Problems in redesigning a nanobody against a bacterial sorting domain

The target is a T9SS type A sorting domain-containing protein from Bacteria; such domains mark proteins for export through the type IX secretion system.

Target: MTYQFVPYACDSTWMITSTREIDKEKVKIYPNPTNEMVHIDGINTDVEYQLYSLSSQIIKQGTTTNKAIDLENAGFFILKVKVDGKWIIKSVVKIE

The binder is a nanobody, numbered sequentially along the chain shown rather than by an antibody scheme.

Starting nanobody: QVQLQESGGGLVQPGGSLRLSCAASGRVSSHVPLSWFRQAPGKEREFVAVADSSDGIDFYADSVQGRFTVSRDDAKNTVYLQMNSLKPEDTAVYYCAIIDLDEEDEFNRYWGQGTQVTVSS

In silico complex, binder last:
Amino acid sequence: MTYQFVPYACDSTWMITSTREIDKEKVKIYPNPTNEMVHIDGINTDVEYQLYSLSSQIIKQGTTTNKAIDLENAGFFILKVKVDGKWIIKSVVKIE
Amino acid sequence: QVQLQESGGGLVQPGGSLRLSCAASGRVSSHVPLSWFRQAPGKEREFVAVADSSDGIDFYADSVQGRFTVSRDDAKNTVYLQMNSLKPEDTAVYYCAIIDLDEEDEFNRYWGQGTQVTVSS
Repeated sequence: MTYQFVPYACDSTWMITSTREIDKEKVKIYPNPTNEMVHIDGINTDVEYQLYSLSSQIIKQGTTTNKAIDLENAGFFILKVKVDGKWIIKSVVKIE
Repeated sequence: QVQLQESGGGLVQPGGSLRLSCAASGRVSSHVPLSWFRQAPGKEREFVAVADSSDGIDFYADSVQGRFTVSRDDAKNTVYLQMNSLKPEDTAVYYCAIIDLDEEDEFNRYWGQGTQVTVSS
């Protein structure tokens, strides 16, 4: 149920439009890249999260504290956050 | 359900350049990372680069930083790896990978078949 095909009226080609486009919900991660923690903008309260490696292994999960997450190690990570009952995906980079 | 096909590998001399392509077919979210890995003989598969179209953040392994450039064309579901200043140490089978979010919001990882890159005089 995450995606539906929606035609664009001014184009002869069907375009896939996601009703769950993550960036359009205005949830943002900052700073990104970071050298310490990442903070989540666009939420009012702490949220559930799951932090994944690029190999799709869960590194860390739980509920944010002060709308922030400590990444612990440098690298590229995939962060799922649950906002208004929906999971949103963000890429996060920690340097150093 | 997602299929990945790499192309563009070959034999090149040190200092040369190659451009790899990875075409994705099937259902692919525009918000999931498209990445490159490589595997040299007798070694484990290692990360090379990732393109993230949602935030525009590209990330590279230290060994390729400044020499490789990743890019993504979401309209074509294709990721590219431009490899410049190639070294014998870059010899490997190069794989593209995608992490997709399925209908139940679970991550799935998909790999291509790989394309051989050989840097040798």

The site poses a mixed chemical problem. Target strands present greasy side chains (Phe76, Ile78, Ile89, Val93) close to polar Ser91 and Asn32 and to the positive charges of Arg20, Lys80 and Lys86. A binder must bury the first group while giving the others suitable partners. At the start, binder Val50 and Phe59 lie against Phe76, Asp52 hydrogen-bonds to Ser91, and Asp105 pairs with Arg20. Structures and outcomes alike are a prediction model's reading of the interface, not laboratory measurements. Each mutant is compared with the incumbent, the best design so far.

1. Q: Does the Ser54Arg, Glu103Tyr variant weaken or strengthen the association of the binder with the target? Ser54 is in CDR2 and Glu103 in CDR3; neither has a steady target contact.
A: It is predicted to weaken it, so the incumbent stays. The model finds no reliable placement for this mutant, and the old contacts don't explain why.

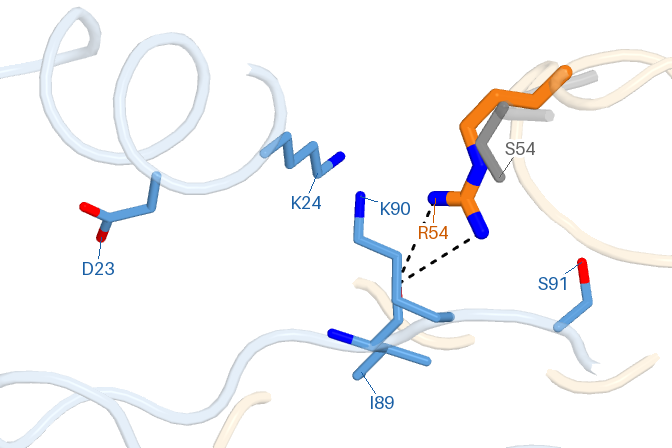
Close-up of Ser54Arg, old side chain gray, new one orange, with target residues Lys24, Ile89, Lys90 and Ser91 among those in blue. Only one of the repeated predictions is pictured each time, with dashes for its possible hydrogen bonds; the text goes by what most predictions agree on, which may be fewer bonds.

2. Q: Is complex formation with the target favoured or disfavoured by Arg27His, Val50Leu and Asp102Ala together? Val50, in CDR2, rests on Phe76; Arg27 (CDR1) and Asp102 (CDR3) hold nothing steadily.
A: Disfavoured, by prediction, and the incumbent stays. Again the modelled pose is unreliable, so there are no new contacts to read, and the mutations can't be told apart.

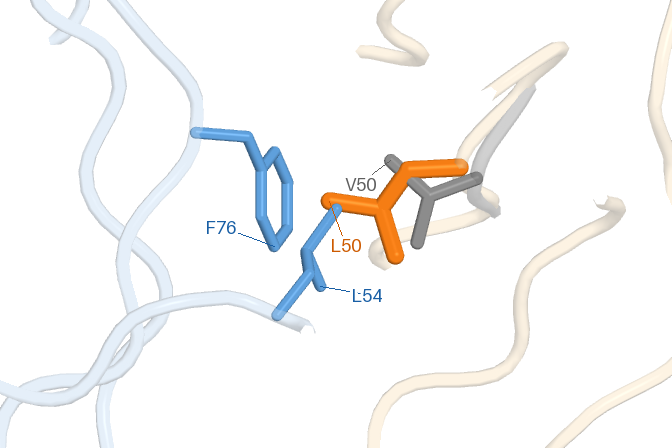
Close-up of Val50Leu, laid onto the earlier design's pose, with target residues Leu54 and Phe76.

3. Q: I'm planning to introduce Pro33Leu, Glu104Asp and Asp105Glu. What happens to binding? Pro33 (CDR1) touches Phe76. In CDR3, Glu104 has no steady contact, while Asp105 pairs with Arg20, lies against Trp87 and hydrogen-bonds to Lys80 through its backbone.
A: Binding is predicted to increase, and this mutant becomes the incumbent. Leu33 reaches both Phe76 and Ile78. Glu105 gives up Arg20 but keeps the backbone bond to Lys80, covers Lys86 and Trp87, and its side chain hydrogen-bonds to Trp87's backbone. Asp104 still has no steady contact. The larger greasy surface of Leu33 and the longer acid at 105 may both help; the pose also shifts.

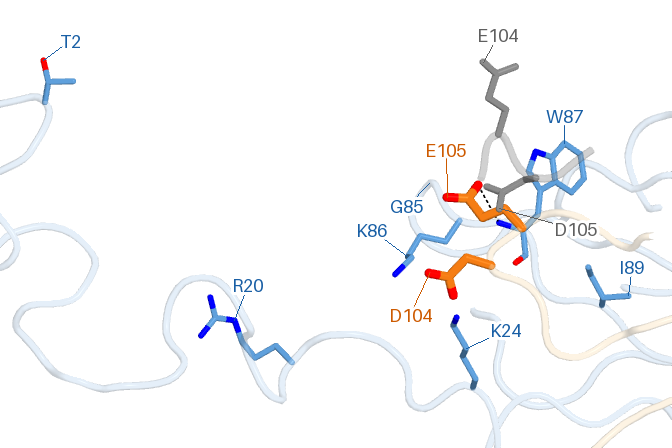
Close-up of Asp105Glu and Glu104Asp, with target residues Arg20, Lys80's neighbour strand residues Lys86 and Trp87, and Ile89.

4. Q: Explain how Ile57Arg with Arg109Gln changes binding to the target. Ile57 (CDR2) only grazes Asn32, Phe76 and Val93; Arg109 (CDR3) hydrogen-bonds to the backbone of Leu54 and Ser55.
A: It is predicted to boost binding, and both mutations are carried forward. Arg57 now hydrogen-bonds to Asn32 and Ser91. Gln109 keeps Leu54's backbone and adds Ser56. Polar side chains probably suit these polar neighbours better, though the pair doesn't show which mutation matters more.

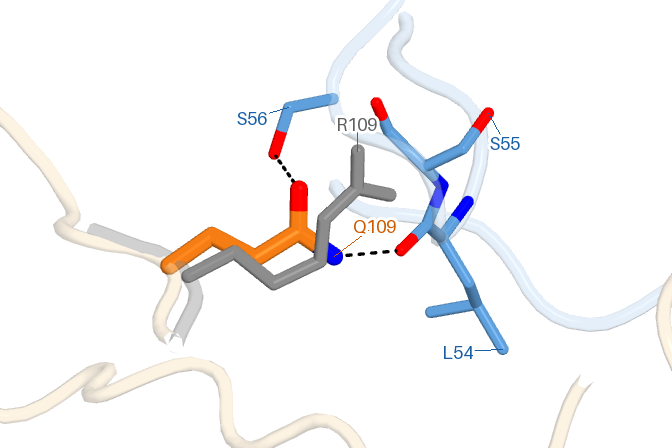
Close-up of Arg109Gln, with target residues Leu54, Ser55 and Ser56.

5. Q: Explain what Leu33Phe plus Arg57Asp does to the binding of the binder. Leu33 covers Phe76 and Ile78; Arg57 bonds to Asn32 and Ser91.
A: It is predicted to impair binding badly, and the incumbent stays. Phe33 moves to Ile78, Ile89, Lys90 and Ser91, Asp57 holds nothing steadily, and Asp52 loses Ser91 as the pose shifts. Lost polar contacts are a likely factor.

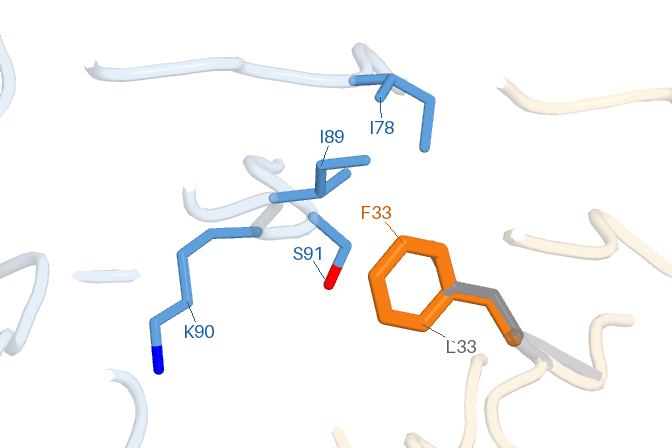
Close-up of Leu33Phe, old binder laid onto the new pose, with target residues Ile78, Ile89, Lys90 and Ser91.

6. Q: Does the Phe59Asn, Glu105Met variant weaken or strengthen the association of the binder with the target? Phe59 (CDR2) covers Gly75, Phe76 and Val93; Glu105 sits by Lys80, Lys86 and Trp87.
A: It is predicted to weaken it greatly; the incumbent stays. Asn59 keeps only Val93, and Met105 only its backbone bond to Lys80, in a different pose. Small, polar Asn probably fills a greasy patch poorly, while Met lacks the charge that suits nearby lysines.

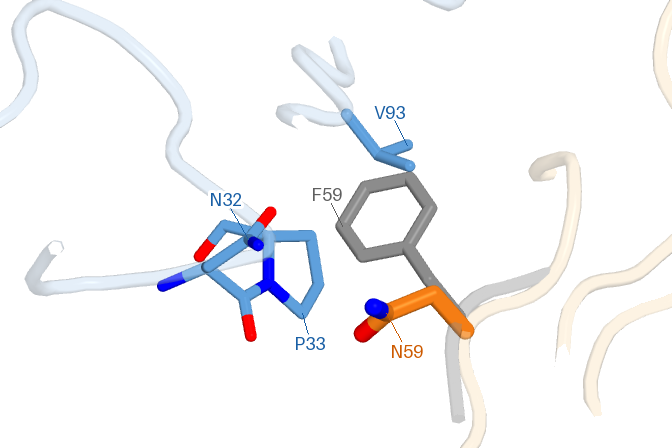
Close-up of Phe59Asn, old binder laid onto the new pose, with target residues Asn32, Pro33 and Val93.

7. Q: Is complex formation with the target favoured or disfavoured by Leu33Phe and Asp52Ile? Leu33 covers Phe76 and Ile78; Asp52 (CDR2) touches Phe76 and hydrogen-bonds to Ser91.
A: Strongly disfavoured, by prediction, and the incumbent stays. Phe33 rests on Phe76 and Ser91, but Ile52 has no steady contact and Arg57 loses Asn32. Ile can't hydrogen-bond to Ser91 through its side chain, which may be part of the cost.

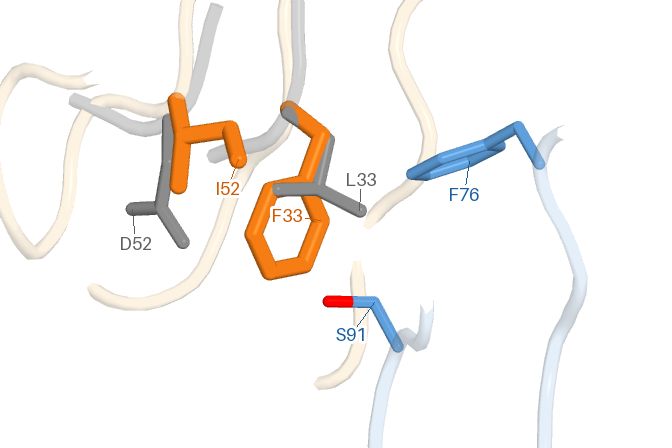
Close-up of Leu33Phe and Asp52Ile, old binder laid onto the new pose, with target residues Phe76 and Ser91.

8. Q: I'm planning to introduce Ile99Val and Asp104Ser. What happens to binding? Both are in CDR3: Ile99 touches Leu54 and Ile78, and Asp104 now forms a salt bridge with Arg20.
A: Binding is predicted to stay put, and the incumbent is kept. Val99 retains Ile78 but not Leu54, and Ser104 only brushes Arg20. That salt bridge may add little, unless the two mutations offset each other.

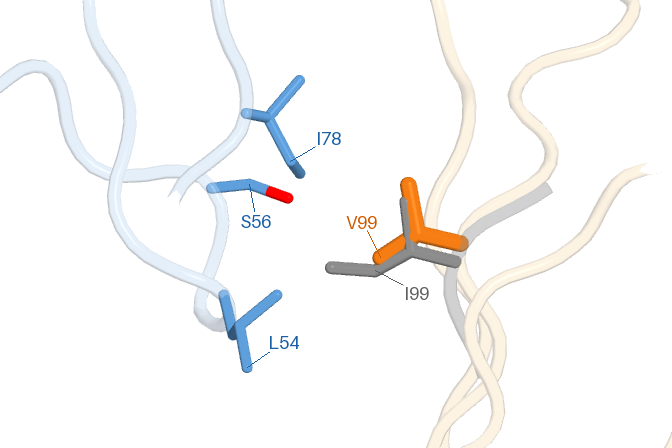
Close-up of Ile99Val, with target residues Leu54, Ser56 and Ile78.

9. Q: Explain how Val50Asp with Asp52Glu changes binding to the target. Val50 covers Leu54 and Phe76; Asp52 touches Phe76 and bonds to Ser91.
A: It is predicted to erode binding, so the incumbent stays. Asp50 takes over the hydrogen bond to Ser91, Glu52 is left without a steady contact, and the pose differs. A charge at 50 probably sits badly where a greasy side chain had met Phe76.

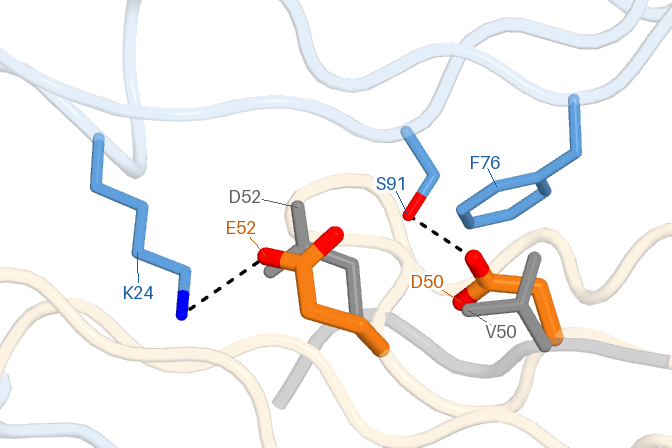
Close-up of Asp52Glu and Val50Asp, old binder laid onto the new pose, with target residues Lys24, Phe76 and Ser91.

10. Q: Explain what Val32Asn plus Asp52Glu does to the binding of the binder. Val32 (CDR1) has no steady target contact; Asp52 again touches Phe76 and bonds to Ser91.
A: It is predicted to enhance binding by a large margin, and this mutant becomes the incumbent. Yet the contacts barely explain it: Glu52 keeps both of Asp52's partners, Asn32 still touches nothing steadily, and binder Glu106 even loses a salt bridge with Lys80. Which mutation helps remains open.

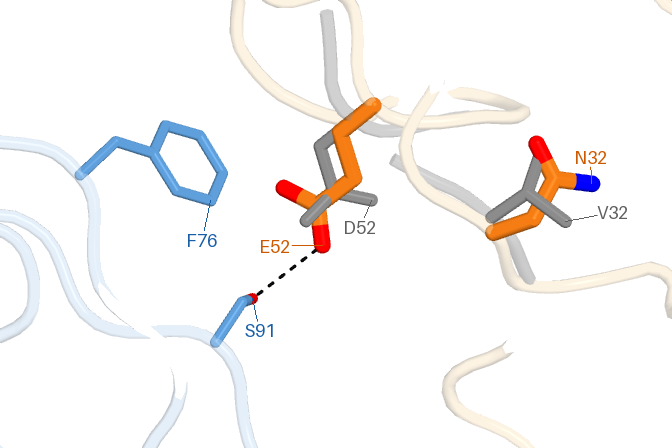
Close-up of Asp52Glu and Val32Asn, with target residues Phe76 and Ser91.

11. Q: Does the Arg57Tyr, Ile99Leu variant weaken or strengthen the association of the binder with the target? Arg57 bonds to Asn32 and Ser91 and covers Val93; Ile99 touches Leu54 and Ile78.
A: It is predicted to weaken it, and the incumbent stays. Tyr57 rests on the target's Pro33 and Val93 but makes neither hydrogen bond, while Leu99 keeps the old contacts. The lost polar bonds are the likelier cause.

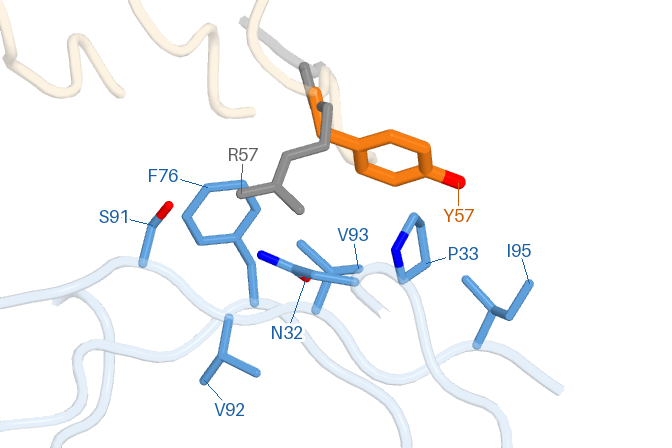
Close-up of Arg57Tyr, with target residues Asn32, Pro33, Ser91 and Val93 among those drawn.

12. Q: Is complex formation with the target favoured or disfavoured by Arg57Ser and Phe59Leu? Arg57 bonds to Asn32 and Ser91; Phe59 covers Gly75, Phe76 and Val93.
A: Strongly disfavoured, by prediction; the incumbent stays. Ser57 has no steady contact, and Leu59 lands on Asn32 and Ser91 in a different pose. Ser is probably too short to replace Arg, and Leu lacks Phe's broad aromatic face.

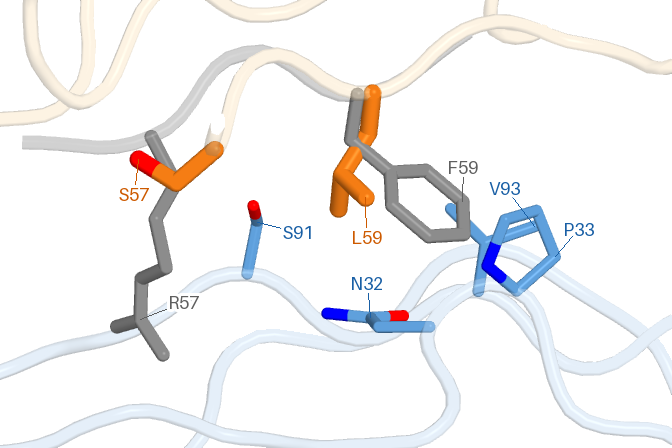
Close-up of Phe59Leu and Arg57Ser, old binder laid onto the new pose, with target residues Asn32, Pro33, Ser91 and Val93.

13. Q: I'm planning to introduce Ser35Thr and Asp104Met. What happens to binding? Ser35 (CDR1) grazes Leu54, and Asp104 now only grazes Arg20.
A: Binding is predicted to stay put, so the incumbent is kept. Thr35 settles on Leu54, Ile99 loses that same residue, and Met104 touches nothing steadily. Small Thr is a modest change from Ser, and Asp104 had little contact to lose.

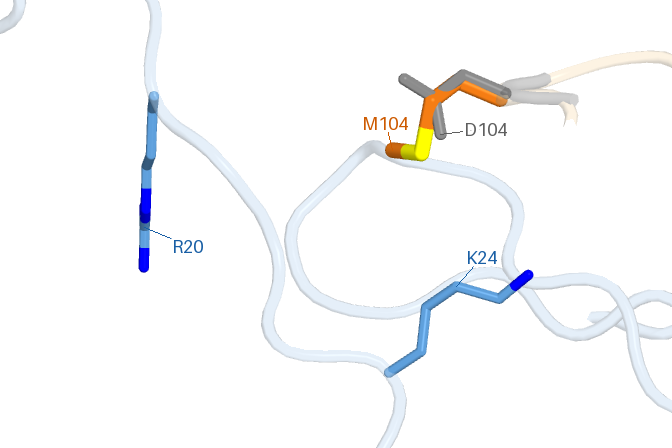
Close-up of Asp104Met, with target residues Arg20 and Lys24.

14. Q: Explain how Glu52Ala with Leu101Ser changes binding to the target. Glu52 touches Phe76 and bonds to Ser91; Leu101 (CDR3) covers Ile78.
A: It is predicted to erode binding severely, and the incumbent stays. No trustworthy pose emerges. Ala can't offer a side-chain hydrogen bond, and Ser is a poor greasy partner for Ile78; either loss could contribute.

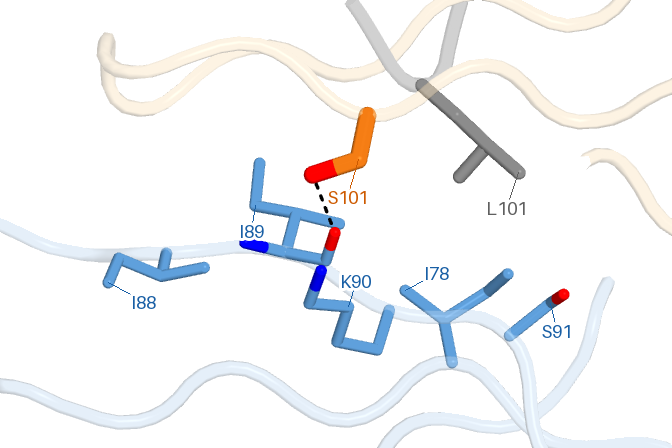
Close-up of Leu101Ser, with target residues Ile78, Ile89 and Ser91 among those drawn.

15. Q: Explain what Ser35Asp plus Val50Leu does to the binding of the binder. Ser35 grazes Leu54; Val50 covers Leu54 and Phe76.
A: It is predicted to impair binding greatly, and the incumbent stays. The pose changes: Asp35 ends up against Phe76, and Leu50 merely grazes Ser91. A charged group against an aromatic, greasy one is a plausible problem.

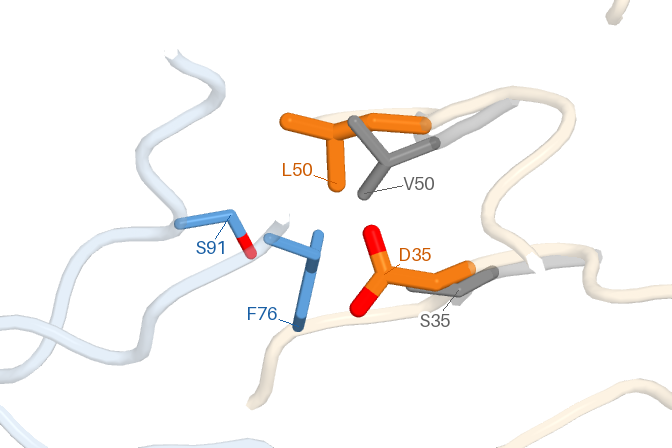
Close-up of Val50Leu and Ser35Asp, old binder laid onto the new pose, with target residues Phe76 and Ser91.

16. Q: Does the Ser35Ile, Leu101Val, Phe107Leu variant weaken or strengthen the association of the binder with the target? Ser35 grazes Leu54, Leu101 covers Ile78, and Phe107 (CDR3) spans Tyr52, Ser56, Ile78, Lys80 and Ile89.
A: It is predicted to weaken it greatly; the incumbent stays. In a different pose, Ile35 meets Phe76, Val101 meets Lys80 and Ile89, and Leu107 keeps only Tyr52 and Ile78. All three stay greasy or become so, which suggests that size and shape matter too.

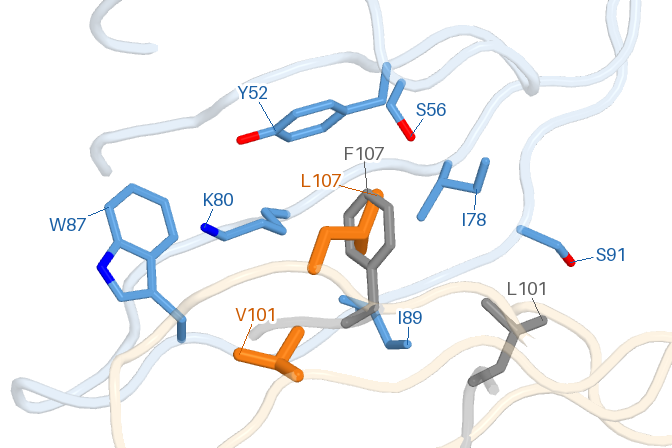
Close-up of Phe107Leu and Leu101Val, with target residues Tyr52, Ile78, Lys80 and Ile89 among those drawn.

17. Q: Is complex formation with the target favoured or disfavoured by Leu33Ile, Glu52Tyr and Glu103Leu? Leu33 covers Phe76 and Ile78, Glu52 touches Phe76 and bonds to Ser91, and Glu103 grazes Ile89.
A: Disfavoured, by prediction, and the incumbent stays. Ile33 trades Ile78 for Leu54, and Leu103 has no steady contact. Tyr52 keeps Phe76 and Ser91, but Arg57 loses Asn32, Ser91 and Val93. Bulky Tyr52 may crowd Arg57 out.

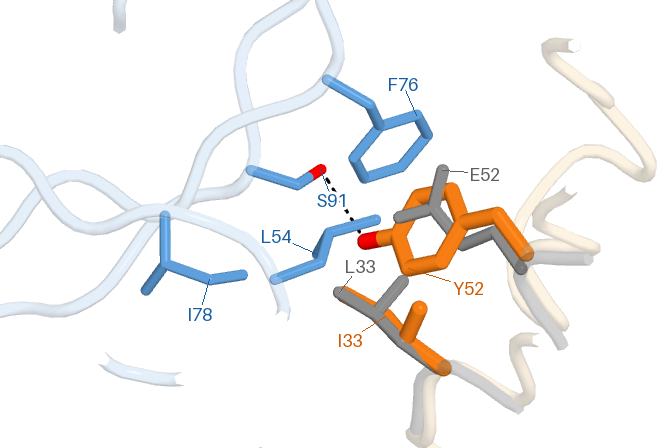
Close-up of Leu33Ile and Glu52Tyr, with target residues Leu54, Phe76, Ile78 and Ser91.

18. Q: I'm planning to introduce Ser35Asn and Glu105Arg. What happens to binding? Ser35 grazes Leu54; Glu105 covers Lys86 and Trp87 and bonds to the backbone of Trp87, while its own backbone bonds to Lys80.
A: Binding is predicted to decrease sharply, and the incumbent stays. Arg105 keeps only the backbone bond to Lys80, and Asn35 grazes Phe76 and Ser91 in a different pose. A positive side chain near Lys80 and Lys86 probably meets repulsion.

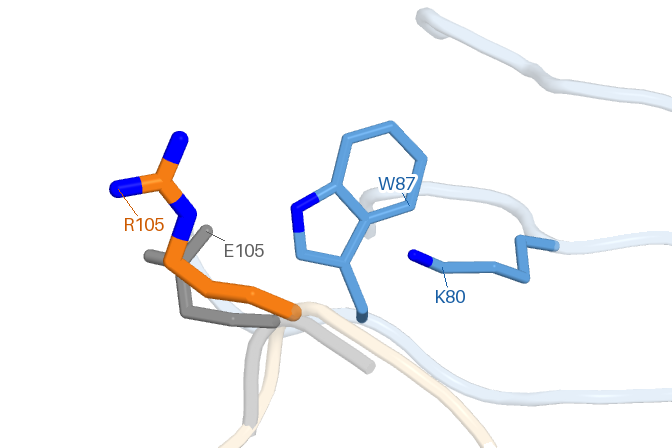
Close-up of Glu105Arg, old binder laid onto the new pose, with target residues Lys80 and Trp87.

19. Q: Explain how Leu33Ala with Ser35Asp changes binding to the target. Leu33 covers Phe76 and Ile78; Ser35 grazes Leu54.
A: It is predicted to erode binding severely, and the incumbent stays. Ala33 has no steady contact, while Asp35 touches Phe76 and bonds to Ser91 in a different pose. Ala is probably too small to fill Leu's place.

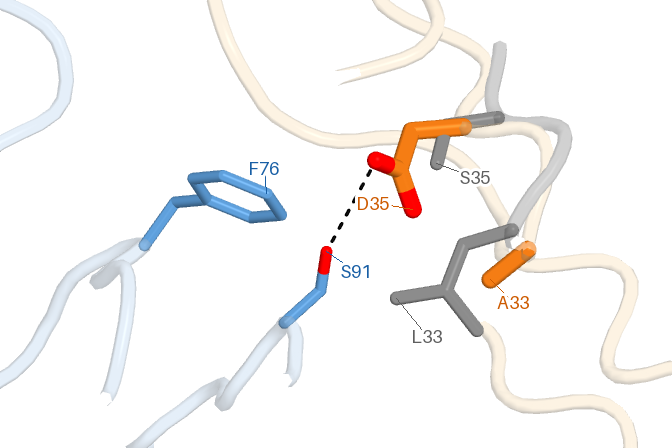
Close-up of Leu33Ala and Ser35Asp, old binder laid onto the new pose, with target residues Phe76 and Ser91.

The overall best is therefore the Val32Asn, Asp52Glu mutant, which also carries Pro33Leu, Ile57Arg, Glu104Asp, Asp105Glu and Arg109Gln. It is predicted to bind far better than the start.

Final nanobody: QVQLQESGGGLVQPGGSLRLSCAASGRVSSHNLLSWFRQAPGKEREFVAVAESSDGRDFYADSVQGRFTVSRDDAKNTVYLQMNSLKPEDTAVYYCAIIDLDEDEEFNQYWGQGTQVTVSS

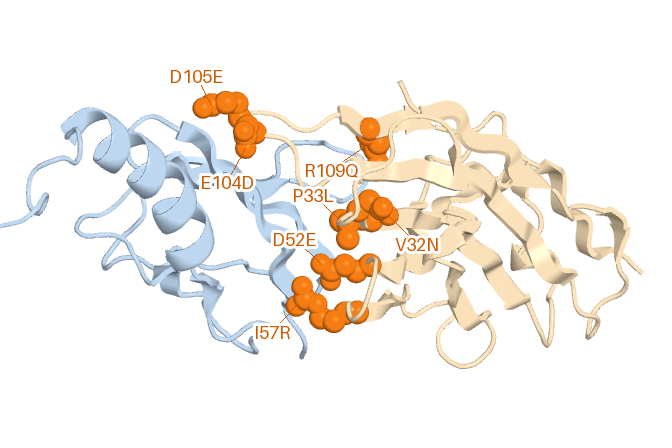
The whole final complex, target pale blue and binder pale orange, with the side chains that differ from the start as orange spheres.

What does this target want from a binder? The predictions favor a greasy core of Leu33, Val50, Phe59, Leu101 and Phe107 over Phe76, Ile78 and their neighbours. Size counts as well as greasiness: Phe, Ile or Ala at 33, Leu at 50 or 59, and the joint trimming of 101 and 107 all appear in weaker mutants. Around that core they favor an acid at 52 for Ser91, Arg at 57 for Asn32 and Ser91, Glu at 105 beside Lys86 and Trp87, and Gln at 109 for the Leu54 to Ser56 loop. Position 35 is best kept small: Thr is tolerated, while Asp, Asn and Ile all come with large predicted losses. Position 104 looks forgiving. What to avoid is charge at 50, a positive side chain at 105, and loss of the polar groups at 52 and 57. Since every mutant combines mutations, these remain inferences about single positions, and the benefit that arrives with Asn32 and Glu52 is still unexplained.